# An antibody Fv against an insect globin

Our target was a globin domain-containing protein from Hymenoptera.

Target sequence: MGSSVSLFWGSANDNVLDPATGLTGRQKKLVQNMWAVVRKEPIPNGVAIMLAYFKKYPEYQKVFTHFKDVPLEELSANKKFQAHCLNIVTALNNVIDSINDPALLEANLVAIGERHHRRGQTKEQFLHLKEVIAEVLRQKLGAKFTAETAEAWNKTIDAAYTGIFQPFST

The site was a helical surface with a loop beside it, and the binder was an antibody Fv.

Starting sequences: VH: EVQLVESGGGLVQPGGSLRLSCAASGFKISYYPMHWVRQAPGKGLEWVASIDPKEGSTSYADSVKGRFTISADTSKNTAYLQMNSLRAEDTAVYYCARDLILIKPYQFVYWGQGTLVTVSS VL: DIQMTQSPSSLSASVGDRVTITCRASQSIGDNLAWYQQKPGKAPKLLIYSANYLWSGVPSRFSGSRSGTDFTLTISSLQPEDFATYYCQQGYSSSNIRITFGQGTKVEIK

Computed backbone of the complex, before any changes:
Amino acid sequence: MGSSVSLFWGSANDNVLDPATGLTGRQKKLVQNMWAVVRKEPIPNGVAIMLAYFKKYPEYQKVFTHFKDVPLEELSANKKFQAHCLNIVTALNNVIDSINDPALLEANLVAIGERHHRRGQTKEQFLHLKEVIAEVLRQKLGAKFTAETAEAWNKTIDAAYTGIFQPFST
Amino acid sequence: EVQLVESGGGLVQPGGSLRLSCAASGFKISYYPMHWVRQAPGKGLEWVASIDPKEGSTSYADSVKGRFTISADTSKNTAYLQMNSLRAEDTAVYYCARDLILIKPYQFVYWGQGTLVTVSS
Amino acid sequence: DIQMTQSPSSLSASVGDRVTITCRASQSIGDNLAWYQQKPGKAPKLLIYSANYLWSGVPSRFSGSRSGTDFTLTISSLQPEDFATYYCQQGYSSSNIRITFGQGTKVEIK
Repeated sequence: MGSSVSLFWGSANDNVLDPATGLTGRQKKLVQNMWAVVRKEPIPNGVAIMLAYFKKYPEYQKVFTHFKDVPLEELSANKKFQAHCLNIVTALNNVIDSINDPALLEANLVAIGERHHRRGQTKEQFLHLKEVIAEVLRQKLGAKFTAETAEAWNKTIDAAYTGIFQPFST
Repeated sequence: EVQLVESGGGLVQPGGSLRLSCAASGFKISYYPMHWVRQAPGKGLEWVASIDPKEGSTSYADSVKGRFTISADTSKNTAYLQMNSLRAEDTAVYYCARDLILIKPYQFVYWGQGTLVTVSS
Repeated sequence: DIQMTQSPSSLSASVGDRVTITCRASQSIGDNLAWYQQKPGKAPKLLIYSANYLWSGVPSRFSGSRSGTDFTLTISSLQPEDFATYYCQQGYSSSNIRITFGQGTKVEIK
């Protein structure tokens, strides 16, 4: 929760970096506005991300026992896969919705990290996912995914990974 | 839901020893730097010690260096302050505090209620 | 060590007054400054982090600012619950963590 000035105009410091995230108020607005478009279609966009992920890193599909043997061309219709893709978009929603509340953001990020660490997922898998998400956003949004928005997005994911990786070994 | 509860304060003679505990709930202390800050009666706040369990590093104020030891037991989710060779000027309320991991400068977000240490003959 | 010189040590004010408290660092600390409020018998509460960011749940009448090594906490319209002692704190370190507080400013009812 921010100040009443922050709620009206976003961050009170539109041109000053928030040290918790490394983002200016303007950059937070860019990310929130871009993500508002993407989150309107959570299953199609989540599916696009995870299909691109498995296409680029086929070994990562084998980690998911419920659909490890499903051909890529059949995954989009698979309901267990769709449910997983929705969970990914929901996790991103939670991160972006809490971007102005560092205490809430930290709690969300650590919870995500604990769940994934327990399942044996690695930092490398997350870093590869960051690349894939940015590529899919560029393809989906075209000219609307400006260099400025892409920079703000990458900083958001970097900040998120700081918290997500806390339960992981150093 | 983050909570810090200090215990172990009391009356002790000069030269004595005491161990303070800071029981944490709502988070794992292995993820966060932990700090001790004290306040003498009617006086301001004074930082005492810090521990970063991920890096294993500790830091102490000059006034306590060599006499106090900060530590953490992750299995009990508890931080400690071992205080040896106590002096009258160590009389204070001792607070434990926690940072956020997202804020690099040490900004003490969560504080316990404090525990009183009185060093008097 | 970095000294934090806080002024005034105390002040008297009425509800509705604009209150300004200053803190000066003995060397550059960038934005690495926090402001705390403490009421008698209670632990301090974080108000402002990184010089000018309001912590979660802190009323908008509180604000922080920086000019070089001079930092200011402002309460735009003092409320009855704002009568307390206020501390600044730096946590900057280039090689060793050396955390210091200002000596405090007691805000009293006039």

Binder residues carry HC or LC, for heavy or light chain, numbered sequentially along each; unprefixed residues are the target's. Initially, the heavy chain mainly faced the helices around E106, E114 and Q166, and the light chain the loop around D18 and P19. Every structure and binding change here came from a model's predictions rather than from measurement.

## 1. HC Y32→H and LC Y53→N

This pair was predicted to reduce binding sharply relative to the parent sequence, our best design so far. HC Y32, in CDR-H1, had hydrogen-bonded to E106, while LC Y53, in CDR-L2, lay along the loop, bonding to its backbone. Shorter side chains might have fallen short, but no reliable pose emerged to check.

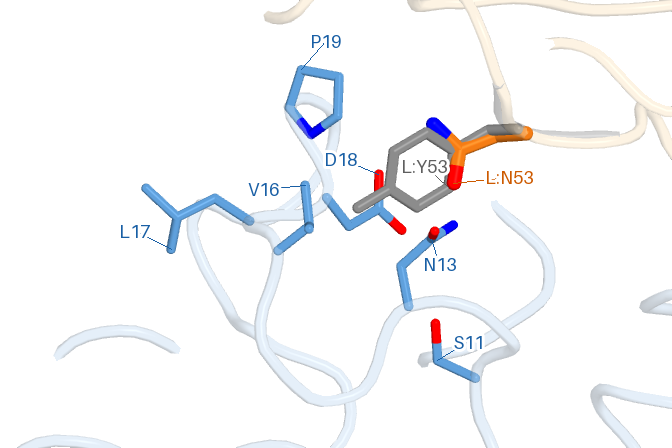
LC Y53→N, overlaid on the earlier pose near V16 to P19, with the old side chain gray, the new orange and the target blue. Dashes in these pictures mark polar contacts in a single prediction; only those that persist from model to model count as bonds in the text.

## 2. HC L100→H and LC N96→T

With these mutations, the Fv plausibly bound better in the model, and both were carried forward. HC H100, in CDR-H3, kept leucine's packing against P102 and E106 and added a hydrogen bond to the P102 backbone, which leucine's side chain cannot make. That was the likelier cause, since LC 96, in CDR-L3, made no lasting contact either way, though neither mutation was tested alone.

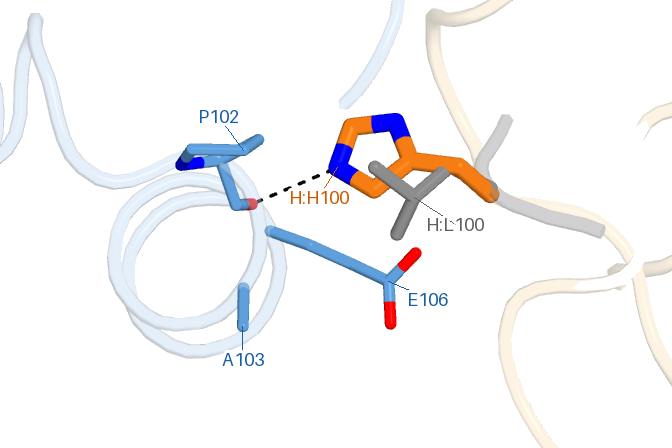
HC L100→H beside P102, A103 and E106.

## 3. LC S50→V and LC W55→M

This mutant's affinity was estimated to be far below that of the parent sequence. In CDR-L2, LC S50 had rested against P19, and LC W55 against P102 and A103. The model could not place the mutant confidently; perhaps valine crowded P19, or methionine poorly replaced a broad ring against proline.

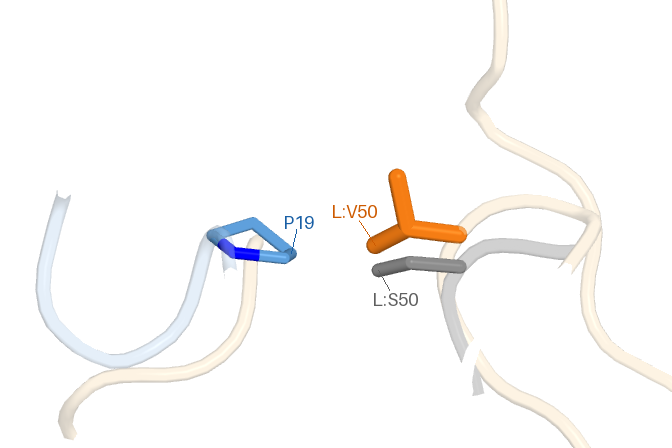
LC S50→V beside P19.

## 4. HC H100→R and LC Y53→F

These mutations greatly weakened predicted affinity and left the pose uncertain. Phenylalanine lacked the hydroxyl of LC Y53, which had bonded to the V16 to D18 backbone. Arginine might seem suited to nearby E106, but may have been too long to reproduce the bond from HC H100 to P102.

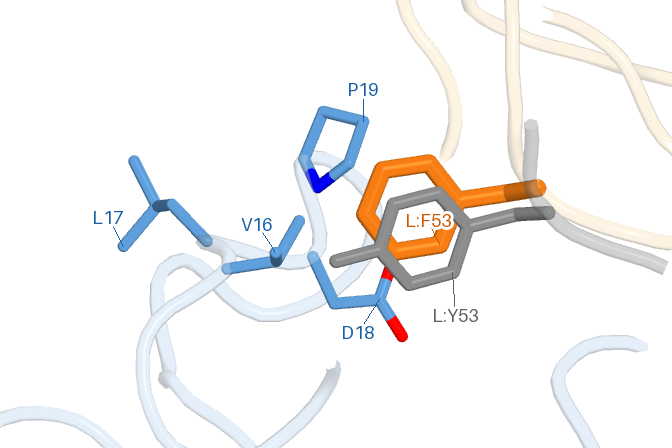
LC Y53→F beside V16 to P19.

## 5. HC Y32→I and LC Y53→L

Honestly, this mutant looked like a big step backward in the model. HC I32 lost tyrosine's hold on E106. LC L53 still packed against D18 and P19 but made no backbone hydrogen bonds, and the salt bridge from HC K28 to E114 also disappeared. Nonpolar side chains apparently served these polar partners poorly.

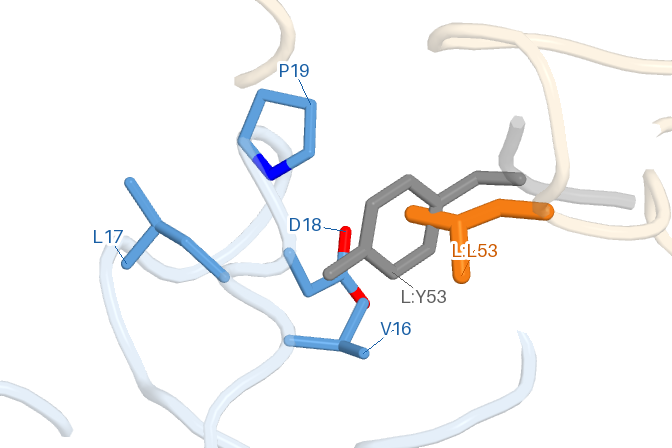
LC Y53→L beside V16 to P19.

## 6. HC Y31→D and LC S50→A

With this pair, the complex was expected to form much less readily, and no dependable pose emerged. HC Y31, in CDR-H1, had spread over V110, Q166 and P167 and hydrogen-bonded to E114. Aspartate offered less surface and might repel that glutamate, though trimming LC S50 beside P19 could also have mattered.

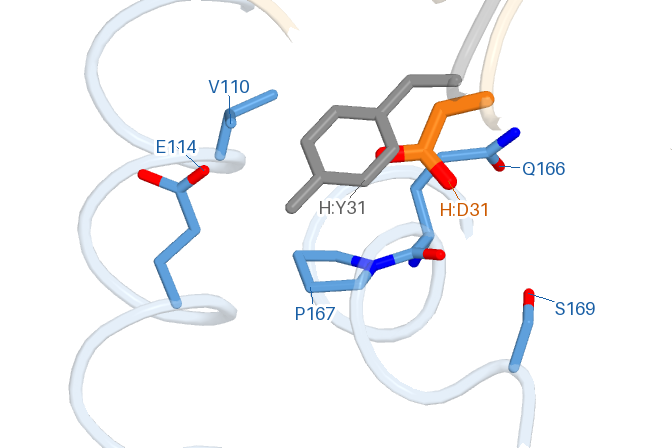
HC Y31→D, overlaid on the earlier pose near V110, E114, Q166 and P167.

## 7. HC Y31→L and HC L102→D

What these mutations did to predicted binding was reduce it drastically. Leucine could not supply the hydrogen bond from HC Y31 to E114. HC L102, in CDR-H3, had nestled against A20 and T162, a largely nonpolar spot where a charge would probably be costly. Without a trustworthy pose, both explanations remained inferences.

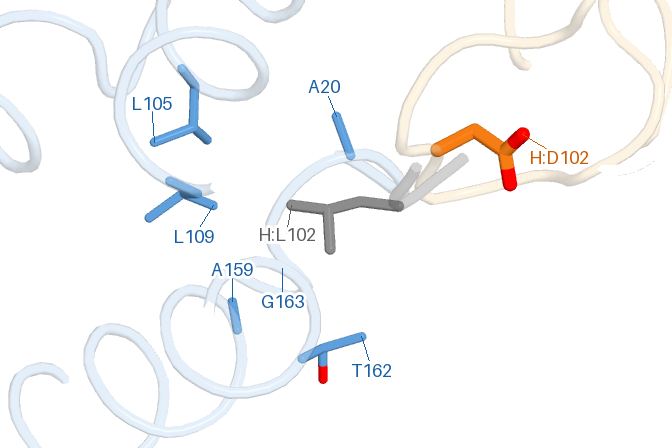
HC L102→D, overlaid on the earlier pose near A20, L105, L109 and T162.

## 8. HC K54→L and LC W55→I

Here the Fv plausibly bound far worse, and the model settled on no convincing arrangement. HC K54, in CDR-H2, had hydrogen-bonded to S169 and the Q166 backbone, which required a polar tip that leucine lacked. Isoleucine also removed the LC W55 ring from P102 and A103.

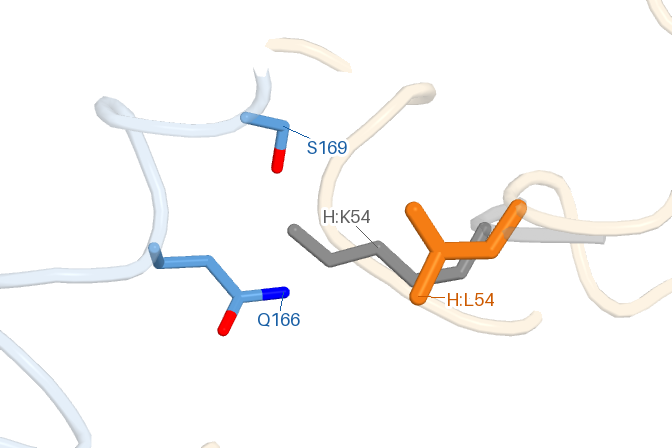
HC K54→L, overlaid on the earlier pose near Q166 and S169.

## 9. HC H100→L and LC Y53→L

The estimated affinity fell well below that of the parent sequence, with no reliable pose. Both original residues had hydrogen-bonded to target backbone, HC H100 at P102 and LC Y53 along the loop. Two leucines presumably left those groups without partners.

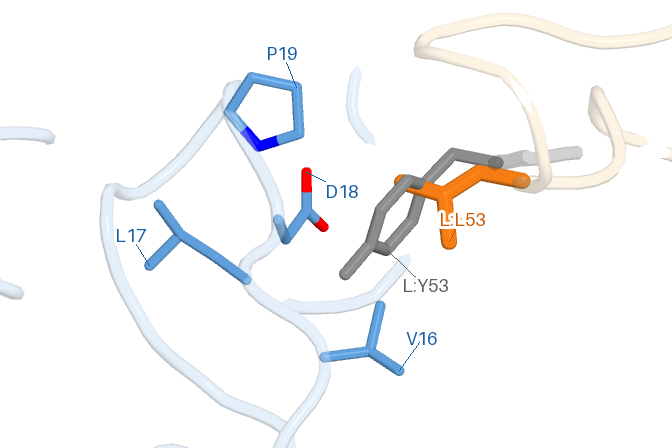
LC Y53→L beside V16 to P19.

## 10. HC Y110→P and LC Y49→N

This pair severely weakened predicted affinity. HC Y110, in CDR-H3, had only grazed A103 and E106, but proline might have distorted that CDR. The framework residue LC Y49 had bonded to D18 and packed against P19, A20 and P102, probably too wide a span for asparagine. The pose was too uncertain to confirm either idea.

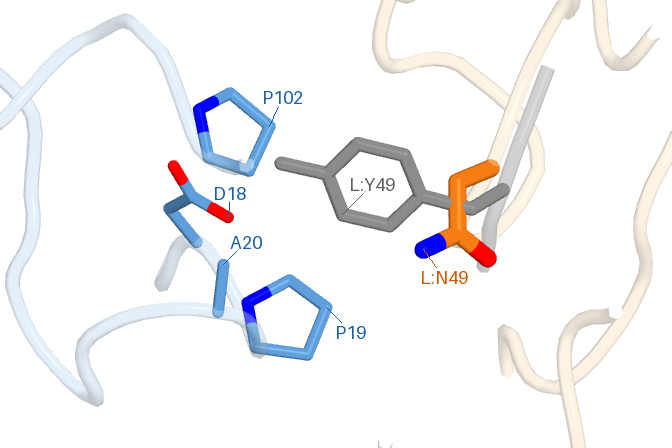
LC Y49→N, overlaid on the earlier pose near D18, P19, A20 and P102.

## 11. LC Y49→G and LC Y53→I

This mutant looked like a major setback in the prediction, with no credible pose. Both tyrosines had packed against and hydrogen-bonded to the loop around D18. Glycine offered no side chain and isoleucine no polar group, so that grip was probably lost.

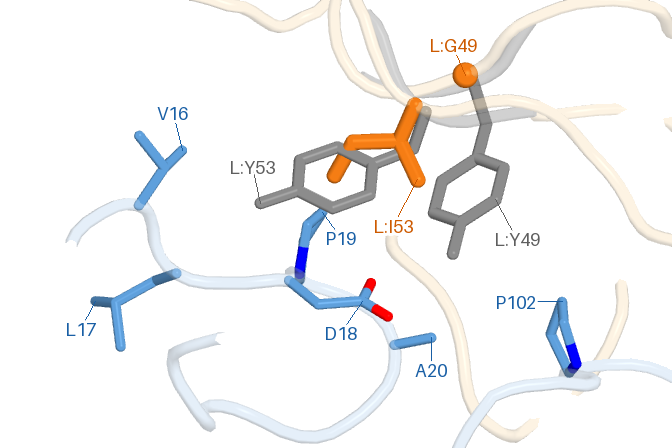
LC Y49→G and LC Y53→I, overlaid on the earlier pose near V16 to A20 and P102.

## 12. HC F108→M and LC Y53→N

With these mutations, the complex was expected to form more readily, and both entered the parent sequence. The contacts did not explain why: HC 108, in CDR-H3, made no persistent contact before or after, and LC N53 only brushed the loop that tyrosine had gripped. Our first mutant had also carried LC Y53→N, so its loss may have owed more to HC Y32→H, although the backgrounds differed.

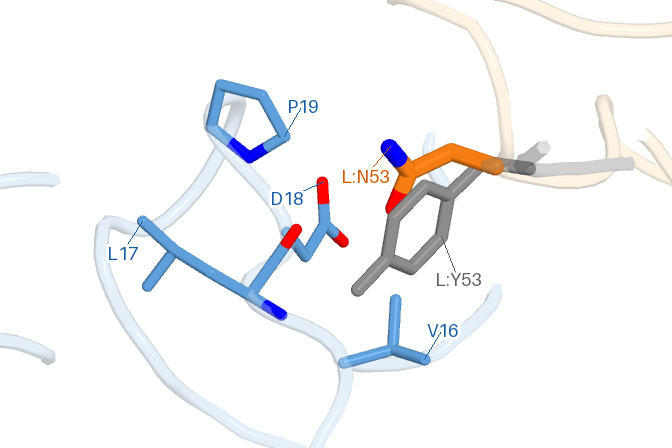
LC Y53→N beside V16 to P19.

## 13. HC D52→N and HC H100→L

This pair reduced predicted binding sharply. HC 52, in CDR-H2, had no stable contact in either form. HC L100 still packed against P102 and E106 but lost the bond to the P102 backbone. The pose shifted, and LC S56 lost its bond to the A103 backbone. This again suggested a role for histidine, without isolating it.

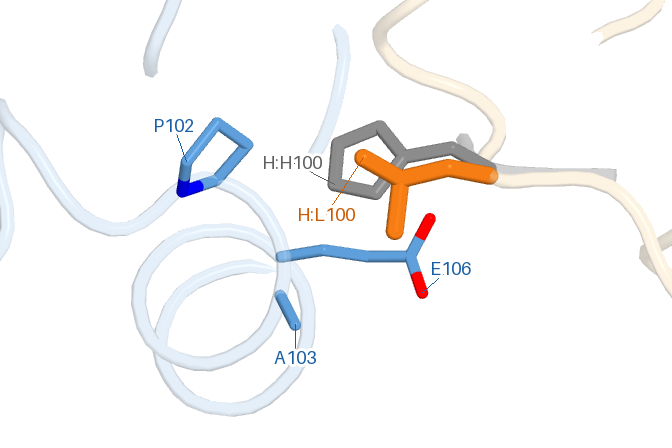
HC H100→L beside P102, A103 and E106.

## 14. HC D99→G and HC I101→V

With these CDR-H3 mutations, the Fv plausibly bound better in the model, and both were kept. HC V101 retained isoleucine's backbone hydrogen bond to E106 and its packing on E106 and Q166, losing only G163. HC 99 stayed at the fringe of E106. Removing a negative charge there may have eased repulsion, but the contacts showed no clear gain.

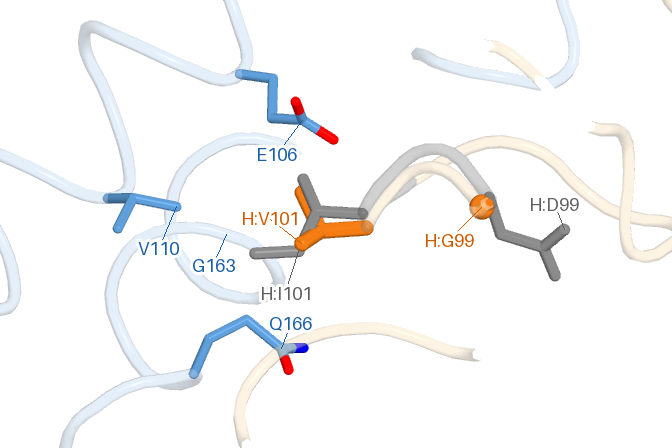
HC D99→G and HC I101→V near E106, V110, G163 and Q166.

## What this target wanted

That last mutant was the best overall, with a confidently modelled interface and predicted binding far better than at the start. It carried HC D99→G, L100→H, I101→V and F108→M, with LC Y53→N and N96→T.

Final sequences: VH: EVQLVESGGGLVQPGGSLRLSCAASGFKISYYPMHWVRQAPGKGLEWVASIDPKEGSTSYADSVKGRFTISADTSKNTAYLQMNSLRAEDTAVYYCARGHVLIKPYQMVYWGQGTLVTVSS VL: DIQMTQSPSSLSASVGDRVTITCRASQSIGDNLAWYQQKPGKAPKLLIYSANNLWSGVPSRFSGSRSGTDFTLTISSLQPEDFATYYCQQGYSSSTIRITFGQGTKVEIK

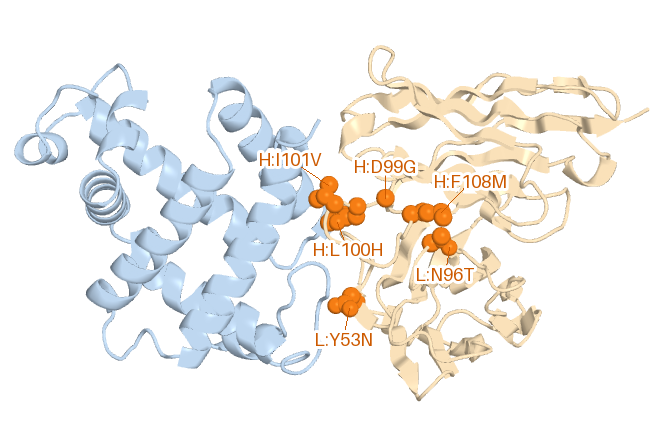
The final complex, with the target pale blue, the binder pale orange and the changed side chains as orange spheres.

Because mutations came in pairs, each preference remained an inference. The predictions favored positive charges facing the glutamates, HC R98 at E106 and HC K28 at E114. They favored aromatic rings at HC Y31 over V110 and P167, HC Y32 against E106, LC Y49 between D18 and P102, and LC W55 on P102 and A103. Nonpolar HC V101, L102 and I103 supplied packing from Q166 to A20, with small LC S50 beside P19.

Exposed backbone seemed to want polar partners: HC H100 at P102, HC K54 at Q166, and tyrosine or asparagine at LC 53, where asparagine bonded to L17 in the final model. The predictions argued against nonpolar replacements at those positions, removing those four aromatic rings, and putting acids at HC 31 or HC 102.